A nanobody against a Haemophilus SocA-like antitoxin domain

Target, the antitoxin SocA-like Panacea domain-containing protein from Haemophilus: MSEKIDSVLTFIILNYYKPSISVFRLIRIMFLAEWYSAIIQEETLSSSVWYRRNFGPDSDDVTKSLLNLKDIYLEQNNDELDGISMSVFRTNNLHYCNLSALERNIVSLAMKHAKEFDFIEFDNYIENLFPMKNTAINAEINLKDLAKHAP

Starting nanobody, numbered sequentially along its chain: QVQLVESGGGLVQAGGSLRLSCAASGSISSINLMGWYRQAPGKERELVAAISSDGSTNYADSVKGRFTISRDNAKNTVYLQMNSLKPEDTAVYYCNFKAVYDVGVGVKVESYWGKGTPVTVSS

Predicted starting complex, target first:
């Protein structure tokens, strides 16, 4: 079942400026794009459900979609400074974009803004977003409702 | 500042047609959404249709196939062609303009609303 989640993930992976992206960073860019969509068009990009965790925004829907994506592969990266991480690599067969021009612009803004930050800076940026600061740990992040009250 | 000028409402028989228009002037952001919301007596205001500066459209399920939103980017004017009107389409229709700004490492949206245009569909 192809979902908007698959389309957004695929767009990020295809258009990322490096040949691979960590799962951690990919999930945060997806979250940021969903937040931008909520404030721009009063609608999220997908039906993904998000929770605020101690480690950051989390969505089982997005994780499941990522693990089922075709034409990518996951590789464990063992960096002695940064520890163990999972990276997503695209293959030559990864071709898909079922997003409107507006949706692509929204995701591109999230990617552009994420590029301004290293790993730690981006984690801090995400943790300080309005929807994170206004959601209790382990509670659902109600992106559409929070967007209505964002300053 | 953005100013909105609406026109086109009125009274119409069921099955008839109306065309609404709304012109935006002032400081126009390159990324923006224009559209129409409506509010019927005793109900919450709801999105009817929206169109982005790049032409992407979004419609409420209740109006798909009957209403068409279009846009003249040169005039920054949005049009709503309402065909096959039903009594349940009776509402005040509001023009909305959302200006989207990239503020470096974030997005700001400014929203502007028209005064509203009554549409009454008689049976």
């Amino acid at each position: 079942m192809s979902e908007k989640i698959d389309s957004v993930l695929t767009f990020i992976i295809l258009n990322y400026y490096k040949p691979s992206i960590s799962v951690f960073r990919l999930i945060r860019i997806m979250f940021l794009a969903e937040w931008y969509s909520a404030i721009i068009q009063e609608e999220t990009l997908s039906s993904s459900v998000w929770y605020r965790r101690n480690f950051g925004p989390d969505s089982d829907d997005v994780t499941k979609s990522l693990l089922n994506l075709k034409d990518i592969y996951l590789e464990q990266n063992n960096d002695e400074l940064d520890g163990i991480s999972m990276s997503v690599f695209r293959t030559n067969n990864l071709h898909y974009c079922n997003l409107s021009a507006l949706e692509r612009n929204i995701v591109s803004l999230a990617m552009k803004h994420a590029k301004e930050f290293d790993f730690i800076e981006f984690d801090n940026y995400i943790e300080n977003l309005f929807p994170m600061k206004n959601t209790a740990i382990n509670a659902e992040i109600n992106l559409k409702d929070l967007a209505k009250h964002a300053p | 500042q953005v100013q909105l000028v609406e026109s086109g409402g009125g009274l119409v028989q069921a099955g008839g047609s109306l065309r609404l228009s709304c012109a935006a002037s002032g400081s126009i952001s390159s990324i923006n959404l224009m559209g129409w919301y409506r509010q019927a007596p005793g109900k919450e205001r709801e999105l009817v249709a929206a169109i982005s500066s790049d032409g992407s459209t979004n419609y409420a399920d209740s109006v798909k196939g009957r209403f068409t939103i279009s846009r003249d980017n040169a005039k920054n004017t949005v049009y709503l062609q309402m065909n096959s009107l039903k009594p349940e389409d009776t509402a005040v229709y509001y023009c909305n303009f959302k200006a989207v700004y990239d503020v470096g490492v974030g997005v700001k949206v400014e929203s502007y609303w028209g005064k509203g245009t009554p549409v009454t569909v008689s049976s």

The structures and binding effects here are all model predictions, and experiments might show otherwise.

The S52D, D102T, G106D, V107I variant is predicted to be a far weaker binder than the starting design, our first running best. It has no reliable pose. In the original, CDR3 Asp102 forms a salt bridge with target Lys112 and a hydrogen bond with target His113. Threonine cannot supply that charge, a plausible cost, though any of the substitutions could be responsible.

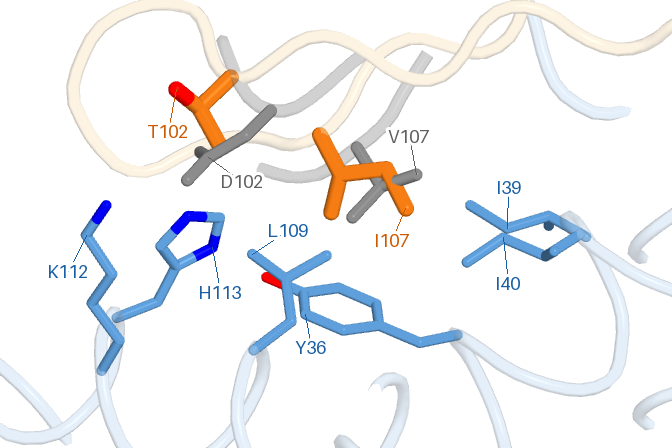
V107I and D102T near target Ile40, Lys112 and His113, with old side chains gray, new ones orange and target residues blue. Only one of the repeated predictions is pictured each time, with dashes for its possible hydrogen bonds; some don't hold up in repeat predictions, and the text doesn't count them.

Carrying S52Y, D102G, G106M and V107E, the binder is greatly impaired in predicted binding relative to the running best. Again the model cannot place it convincingly. Binder Val107 normally lies against target Tyr36, Ile39 and Ile40, an oily patch that probably suits glutamate poorly, and glycine at 102 removes the salt-bridging group as well.

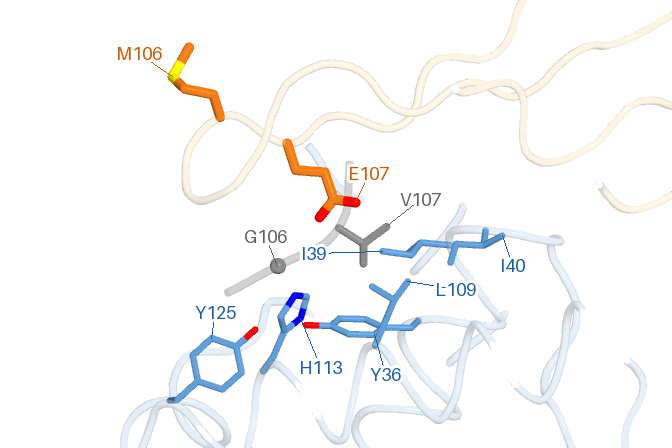
V107E and G106M by target Tyr36, Ile39, Ile40 and Tyr125, with the mutant laid onto the earlier pose.

L33I in CDR1, with V100T and V109I in CDR3, sharply weakens predicted binding, leaving no dependable pose. In the running best, both valines rest on target Ile40, while binder Leu33 meets target Gln41 and Leu102. The substitutions look mild, but threonine may bring an unwelcome hydroxyl to a hydrophobic contact.

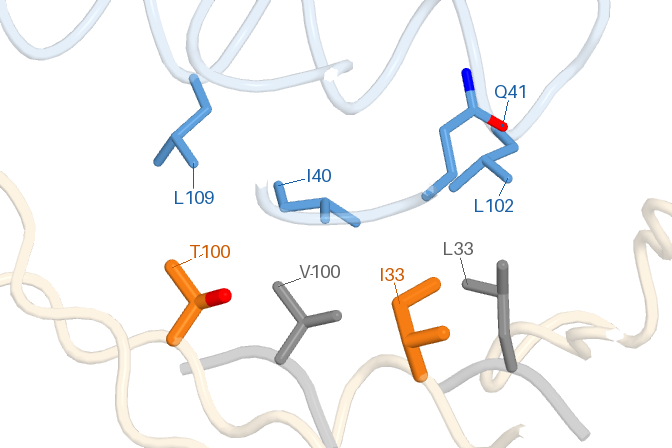
L33I and V100T beside target Ile40, Gln41 and Leu102.

The binder with S56M and G106Y is predicted to outbind the running best, and takes its place. In CDR2, Ser56 had a hydrogen bond to the backbone of target Ala101; methionine instead lies across target Ala101, Leu102 and Asn105. In CDR3, Gly106 only grazed the target, whereas tyrosine packs against target Tyr125. Binder Leu33 also reaches target Ile40, and framework Tyr37 engages target Gln41. Both substitutions plausibly bury more surface, so neither gets sole credit.

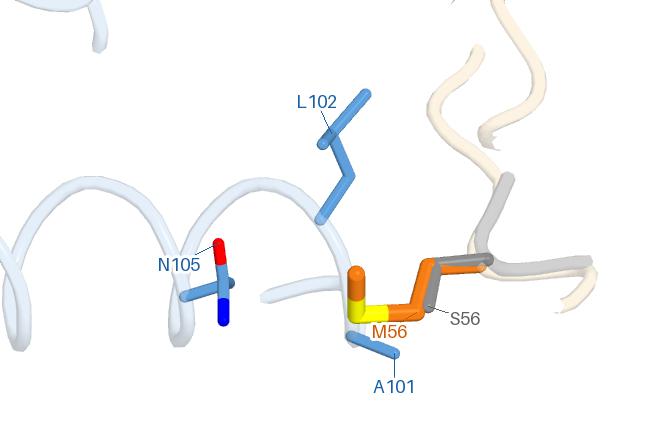
S56M against target Ala101, Leu102 and Asn105, with the old binder laid onto the new pose.

Basically, N58R, V105G and V109I push predicted binding steeply downward, and no trustworthy pose emerges. In the running best, CDR2 Asn58 hydrogen-bonds to target Gln41 and Ser100, and CDR3 Val105 sits against target His113, Glu116, Phe117 and Tyr125. Arginine is probably too long to reproduce the former, and glycine has no side chain for the latter.

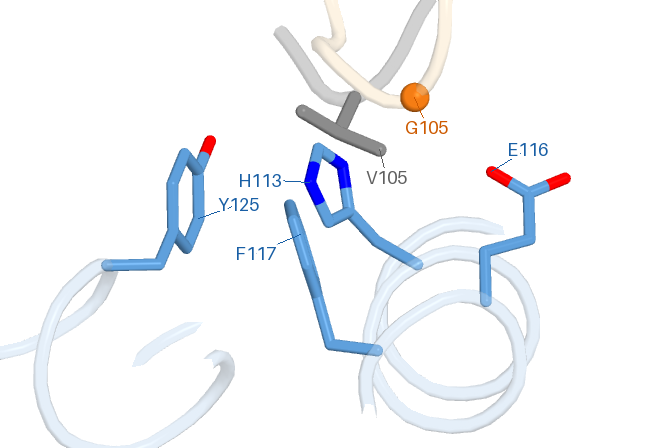
V105G beside target His113, Glu116, Phe117 and Tyr125.

The A50G, G104N, Y106R, V107P variant is modelled as a much weaker binder than the running best, with no settled pose. Binder Gly104 had used its backbone to hydrogen-bond with target His113. Replacing that flexible residue and adding a proline nearby could distort CDR3, while arginine gives up the aromatic ring that met target Tyr125.

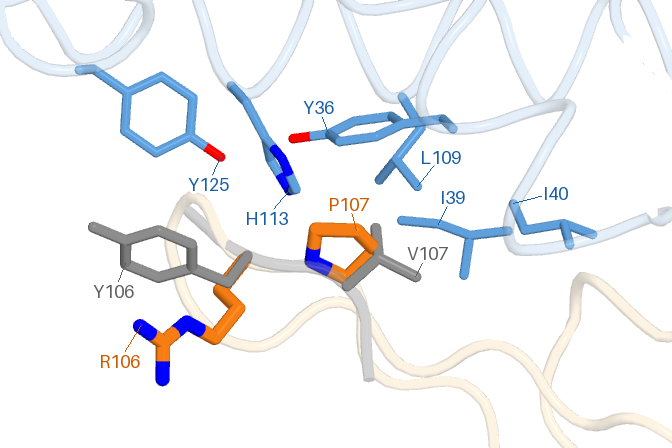
V107P and Y106R near target Tyr36, Ile39, Ile40 and Tyr125.

Carrying A50T, T57N, N58R and V109I, the binder is impaired in predicted binding against the running best. The pose shifts. Binder Arg58 bonds only to the backbone of target Gln41, where asparagine also engaged target Ser100, Leu102 and Glu103. Position 57 loses its backbone hydrogen bond to target Ser100, and framework Arg45 its salt bridge to target Glu42. Binder Ile109 still meets target Ile40, so I suspect the trouble lies in CDR2.

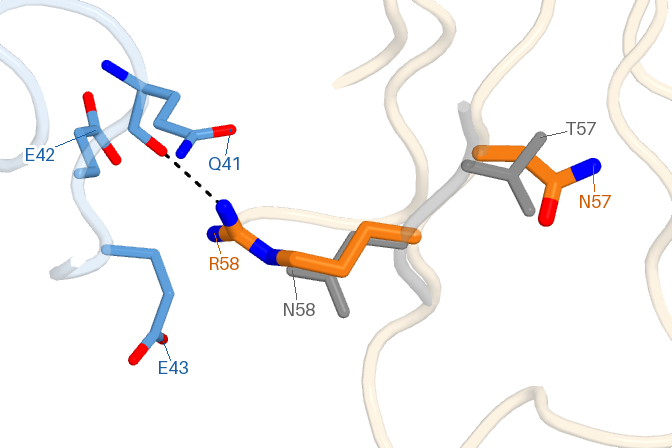
N58R and T57N near target Gln41, Glu42 and Glu43, with the old binder laid onto the new pose.

V105I and Y106K, neighbors in CDR3, greatly weaken predicted binding. Binder Ile105 keeps valine's packing with target Glu116, Phe117 and Tyr125, but loses target His113 and the backbone hydrogen bond to target Tyr36. Binder Lys106 only skims target Tyr125, which tyrosine had packed against. The loop seems less well seated, through either substitution or both.

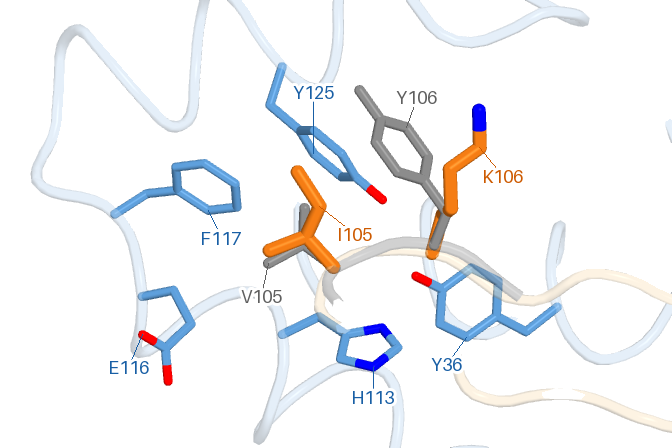
V105I and Y106K by target His113, Glu116, Phe117 and Tyr125.

The binder with L33I and G104L is expected to underperform the running best by a wide margin. Binder Leu104 keeps glycine's backbone bond to target His113, with no new packing to show for its bulk. The pose shifts: binder residue 33 trades target Leu102 for Gln41, and binder Arg45 loses its salt bridge. Perhaps the loop needs glycine's freedom, but the contacts don't identify the cause.

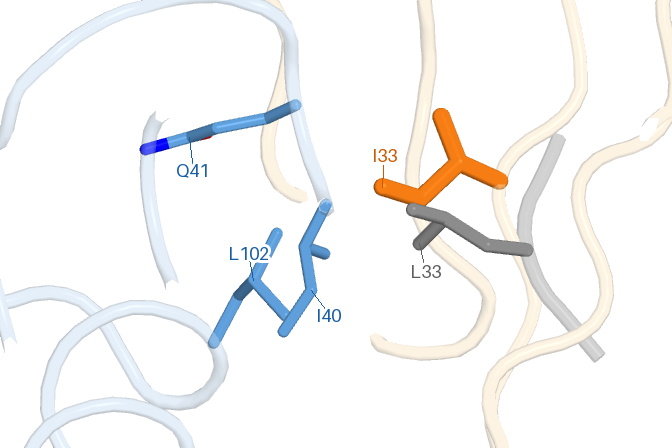
L33I beside target Ile40, Gln41 and Leu102.

Basically, M56S, D102N and V109A push computed binding far downward, leaving the pose uncertain. Each takes something from the running best: methionine's reach over target Ala101, Leu102 and Asn105, the charge facing target Lys112, and some of the bulk against target Ile40. Asparagine preserves aspartate's shape, but cannot form a salt bridge.

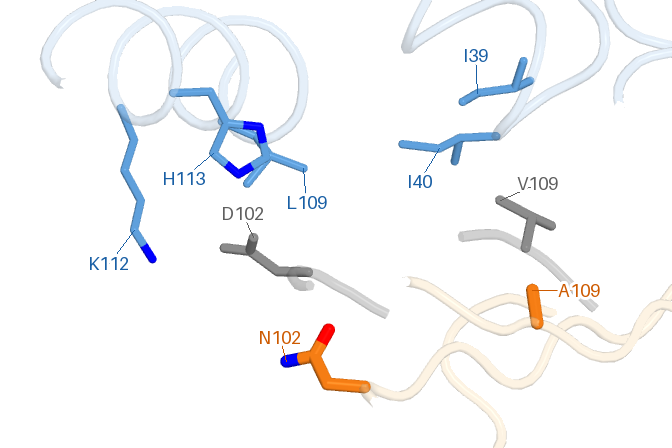
D102N and V109A near target Ile40, Lys112 and His113, with the mutant laid onto the earlier pose.

The L33F, A50G, T57V variant is predicted to be a weaker binder than the running best. Binder Leu33 had bridged target Ile40 and Leu102, but phenylalanine merely brushes Ile40, suggesting that a flat ring fits there poorly. Binder position 50 loses its faint contact with target Leu102, and position 57 its backbone bond to target Ser100.

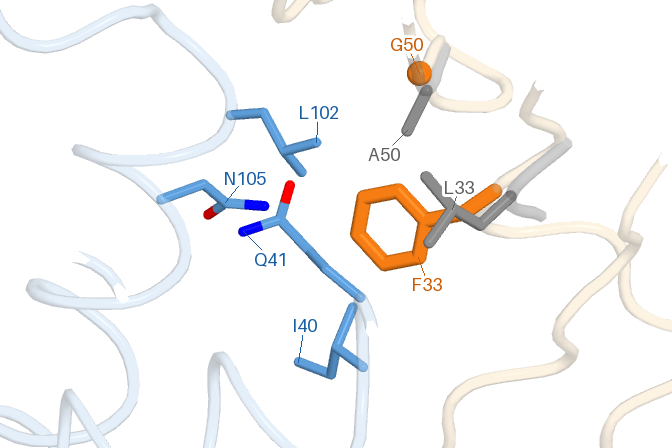
L33F and A50G near target Ile40, Gln41 and Leu102.

Carrying L33F, T57N and Y106N, the binder is severely impaired in modelled binding compared with the running best. With no credible pose, I can only infer that a small amide replaces tyrosine poorly against target Tyr125, adding to any difficulty at binder positions 33 and 57.

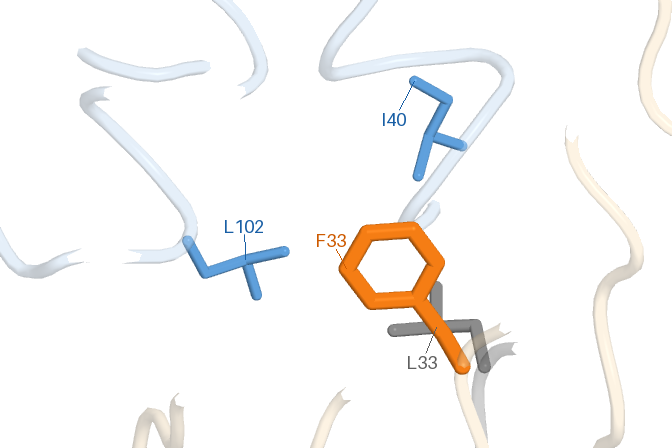
L33F beside target Ile40 and Leu102.

L33F in CDR1, paired with V107G in CDR3, markedly weakens predicted binding, and the binder finds no clear placement. Its Val107 had touched target Tyr36, Ile39, Ile40 and Leu109. Glycine would leave that patch uncovered, and with residue 33 also changed, the hold on target Ile40 may suffer from two directions.

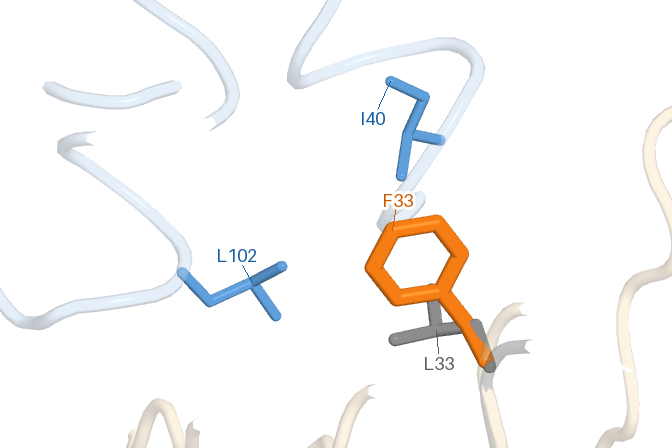
L33F by target Ile40 and Leu102, with the mutant laid onto the earlier pose.

The binder with N58L and V107I is computed to fall far short of the running best. Leucine is close to asparagine in size but cannot make its hydrogen bonds to target Gln41 and Ser100, and it hardly reaches Gln41. Binder Ile107 keeps target Tyr36, Ile39 and Ile40 but loses Leu109. The pose shifts, and binder Leu33 comes away from target Ile40 and Leu102.

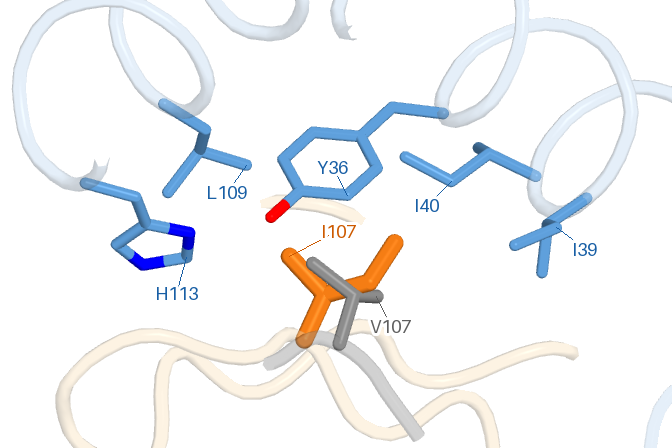
V107I among target Tyr36, Ile39, Ile40 and Leu109.

Basically, N58T, D102P, V105I and Y106K push predicted binding a long way down, with no reliable pose. The last two already lost ground as a pair. Here the binder also gives up the amide that bonded to target Gln41 and Ser100 and the carboxylate that faced target Lys112, so there are several likely causes.

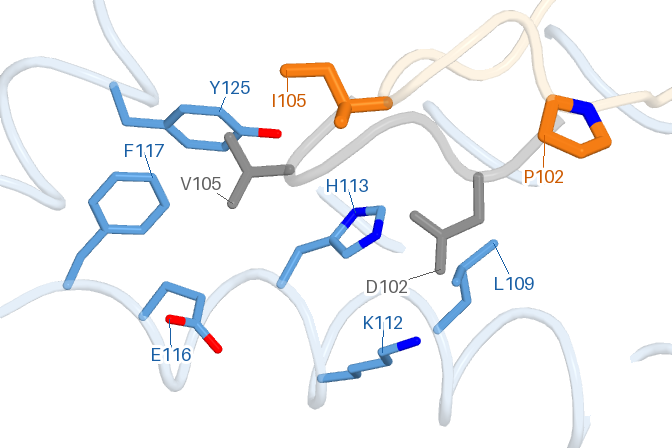
V105I and D102P near target Lys112, His113 and Phe117, with the mutant laid onto the earlier pose.

The S29A, I31F, V100I, V107L variant is predicted to be a stronger binder than the running best, and is carried forward. Binder Leu107 keeps target Tyr36, Ile40 and Leu109 and exchanges Ile39 for His113, while binder Ile100 stays on target Ile40. In CDR1, Phe31 lightly touches target Asn105 and Leu109, where isoleucine made no steady contact, and position 29 remains out of contact. Larger hydrophobic side chains may fill this surface better, though no substitution is isolated.

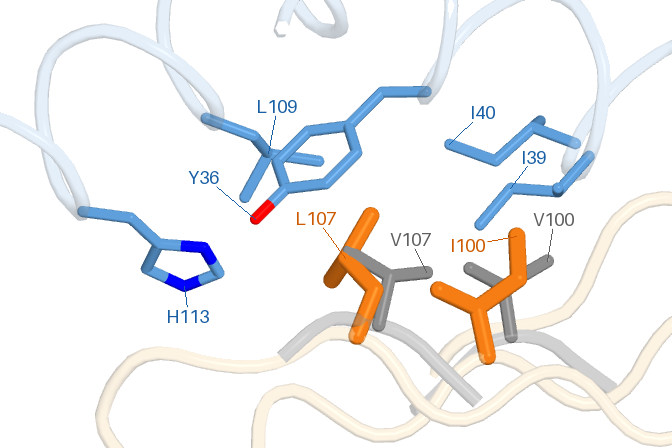
V107L and V100I against target Tyr36, Ile40, Leu109 and His113.

Carrying L33I, D54S and K108Y, the binder is improved in predicted binding and becomes the running best. Binder Ile33 keeps target Ile40 and Leu102 but lets go of Gln41; positions 54 and 108 make no steady contact before or after. Binder Thr57 gains a backbone-to-backbone bond with target Leu102, Leu107 picks up target Ile39, and contacts around target His113 rearrange. None of this clearly explains the gain. L33I appeared in losing mutants too, so its effect may depend on its company.

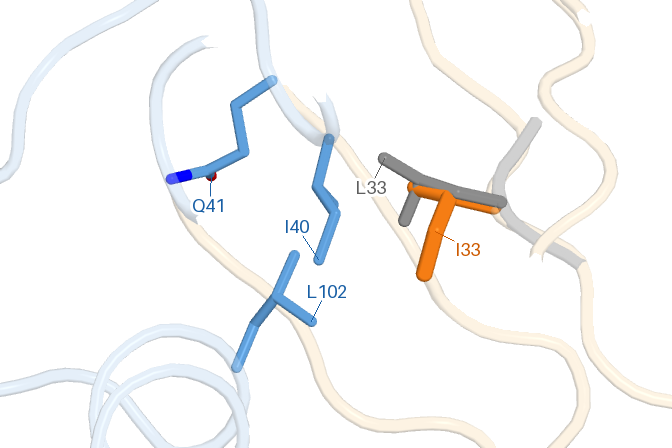
L33I next to target Ile40, Gln41 and Leu102.

S52N in CDR2, with L107I in CDR3, greatly weakens predicted binding and leaves no convincing pose. Binder Ser52 only grazed target Leu102, whereas binder Leu107 covered target Tyr36, Ile39, Ile40 and Leu109. Isoleucine's shape may suit that patch poorly, or asparagine may crowd position 52. Every mutant with either Ile107 or a larger residue 52 does much worse, always alongside other substitutions.

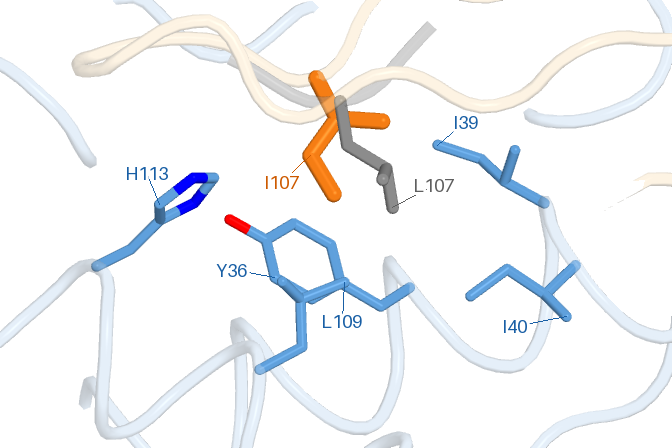
L107I among target Tyr36, Ile39, Ile40 and Leu109.

The best design overall combines S29A, I31F, L33I, D54S, S56M, V100I, G106Y, V107L and K108Y. It is predicted to bind far better than the start, with a confidently modelled interface.

Final sequence: QVQLVESGGGLVQAGGSLRLSCAASGSIASFNIMGWYRQAPGKERELVAAISSSGMTNYADSVKGRFTISRDNAKNTVYLQMNSLKPEDTAVYYCNFKAIYDVGVYLYVESYWGKGTPVTVSS

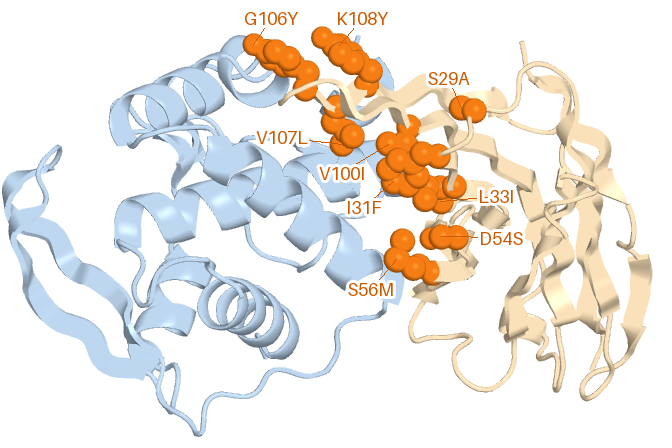
The final complex, target pale blue and binder pale orange, with side chains that differ from the start as orange spheres.

The predictions favor aliphatic cover for the target's Tyr36, Ile39, Ile40 and Leu109, supplied by binder Leu107, Ile100 and Val109, with leucine or isoleucine at 33 bridging to target Leu102. They also favor Met56 over target Ala101, Leu102 and Asn105, and Val105 and Tyr106 around target Tyr125. The polar anchors to keep are binder Asp102 for target Lys112 and His113, Asn58 for target Gln41 and Ser100, and Arg45 and Lys98 for target Glu42, along with the backbone hydrogen bonds from Thr57 and Val105.

The modelled results argue against replacing binder Asp102, Asn58, Val105 or Val109, enlarging Ser52 or Gly104, putting phenylalanine at 33, trading Tyr106 for lysine, arginine or asparagine, and using glycine, proline, glutamate or isoleucine at 107. Since every mutant carries several substitutions, these are inferred preferences, and a safer guide in combination than one at a time.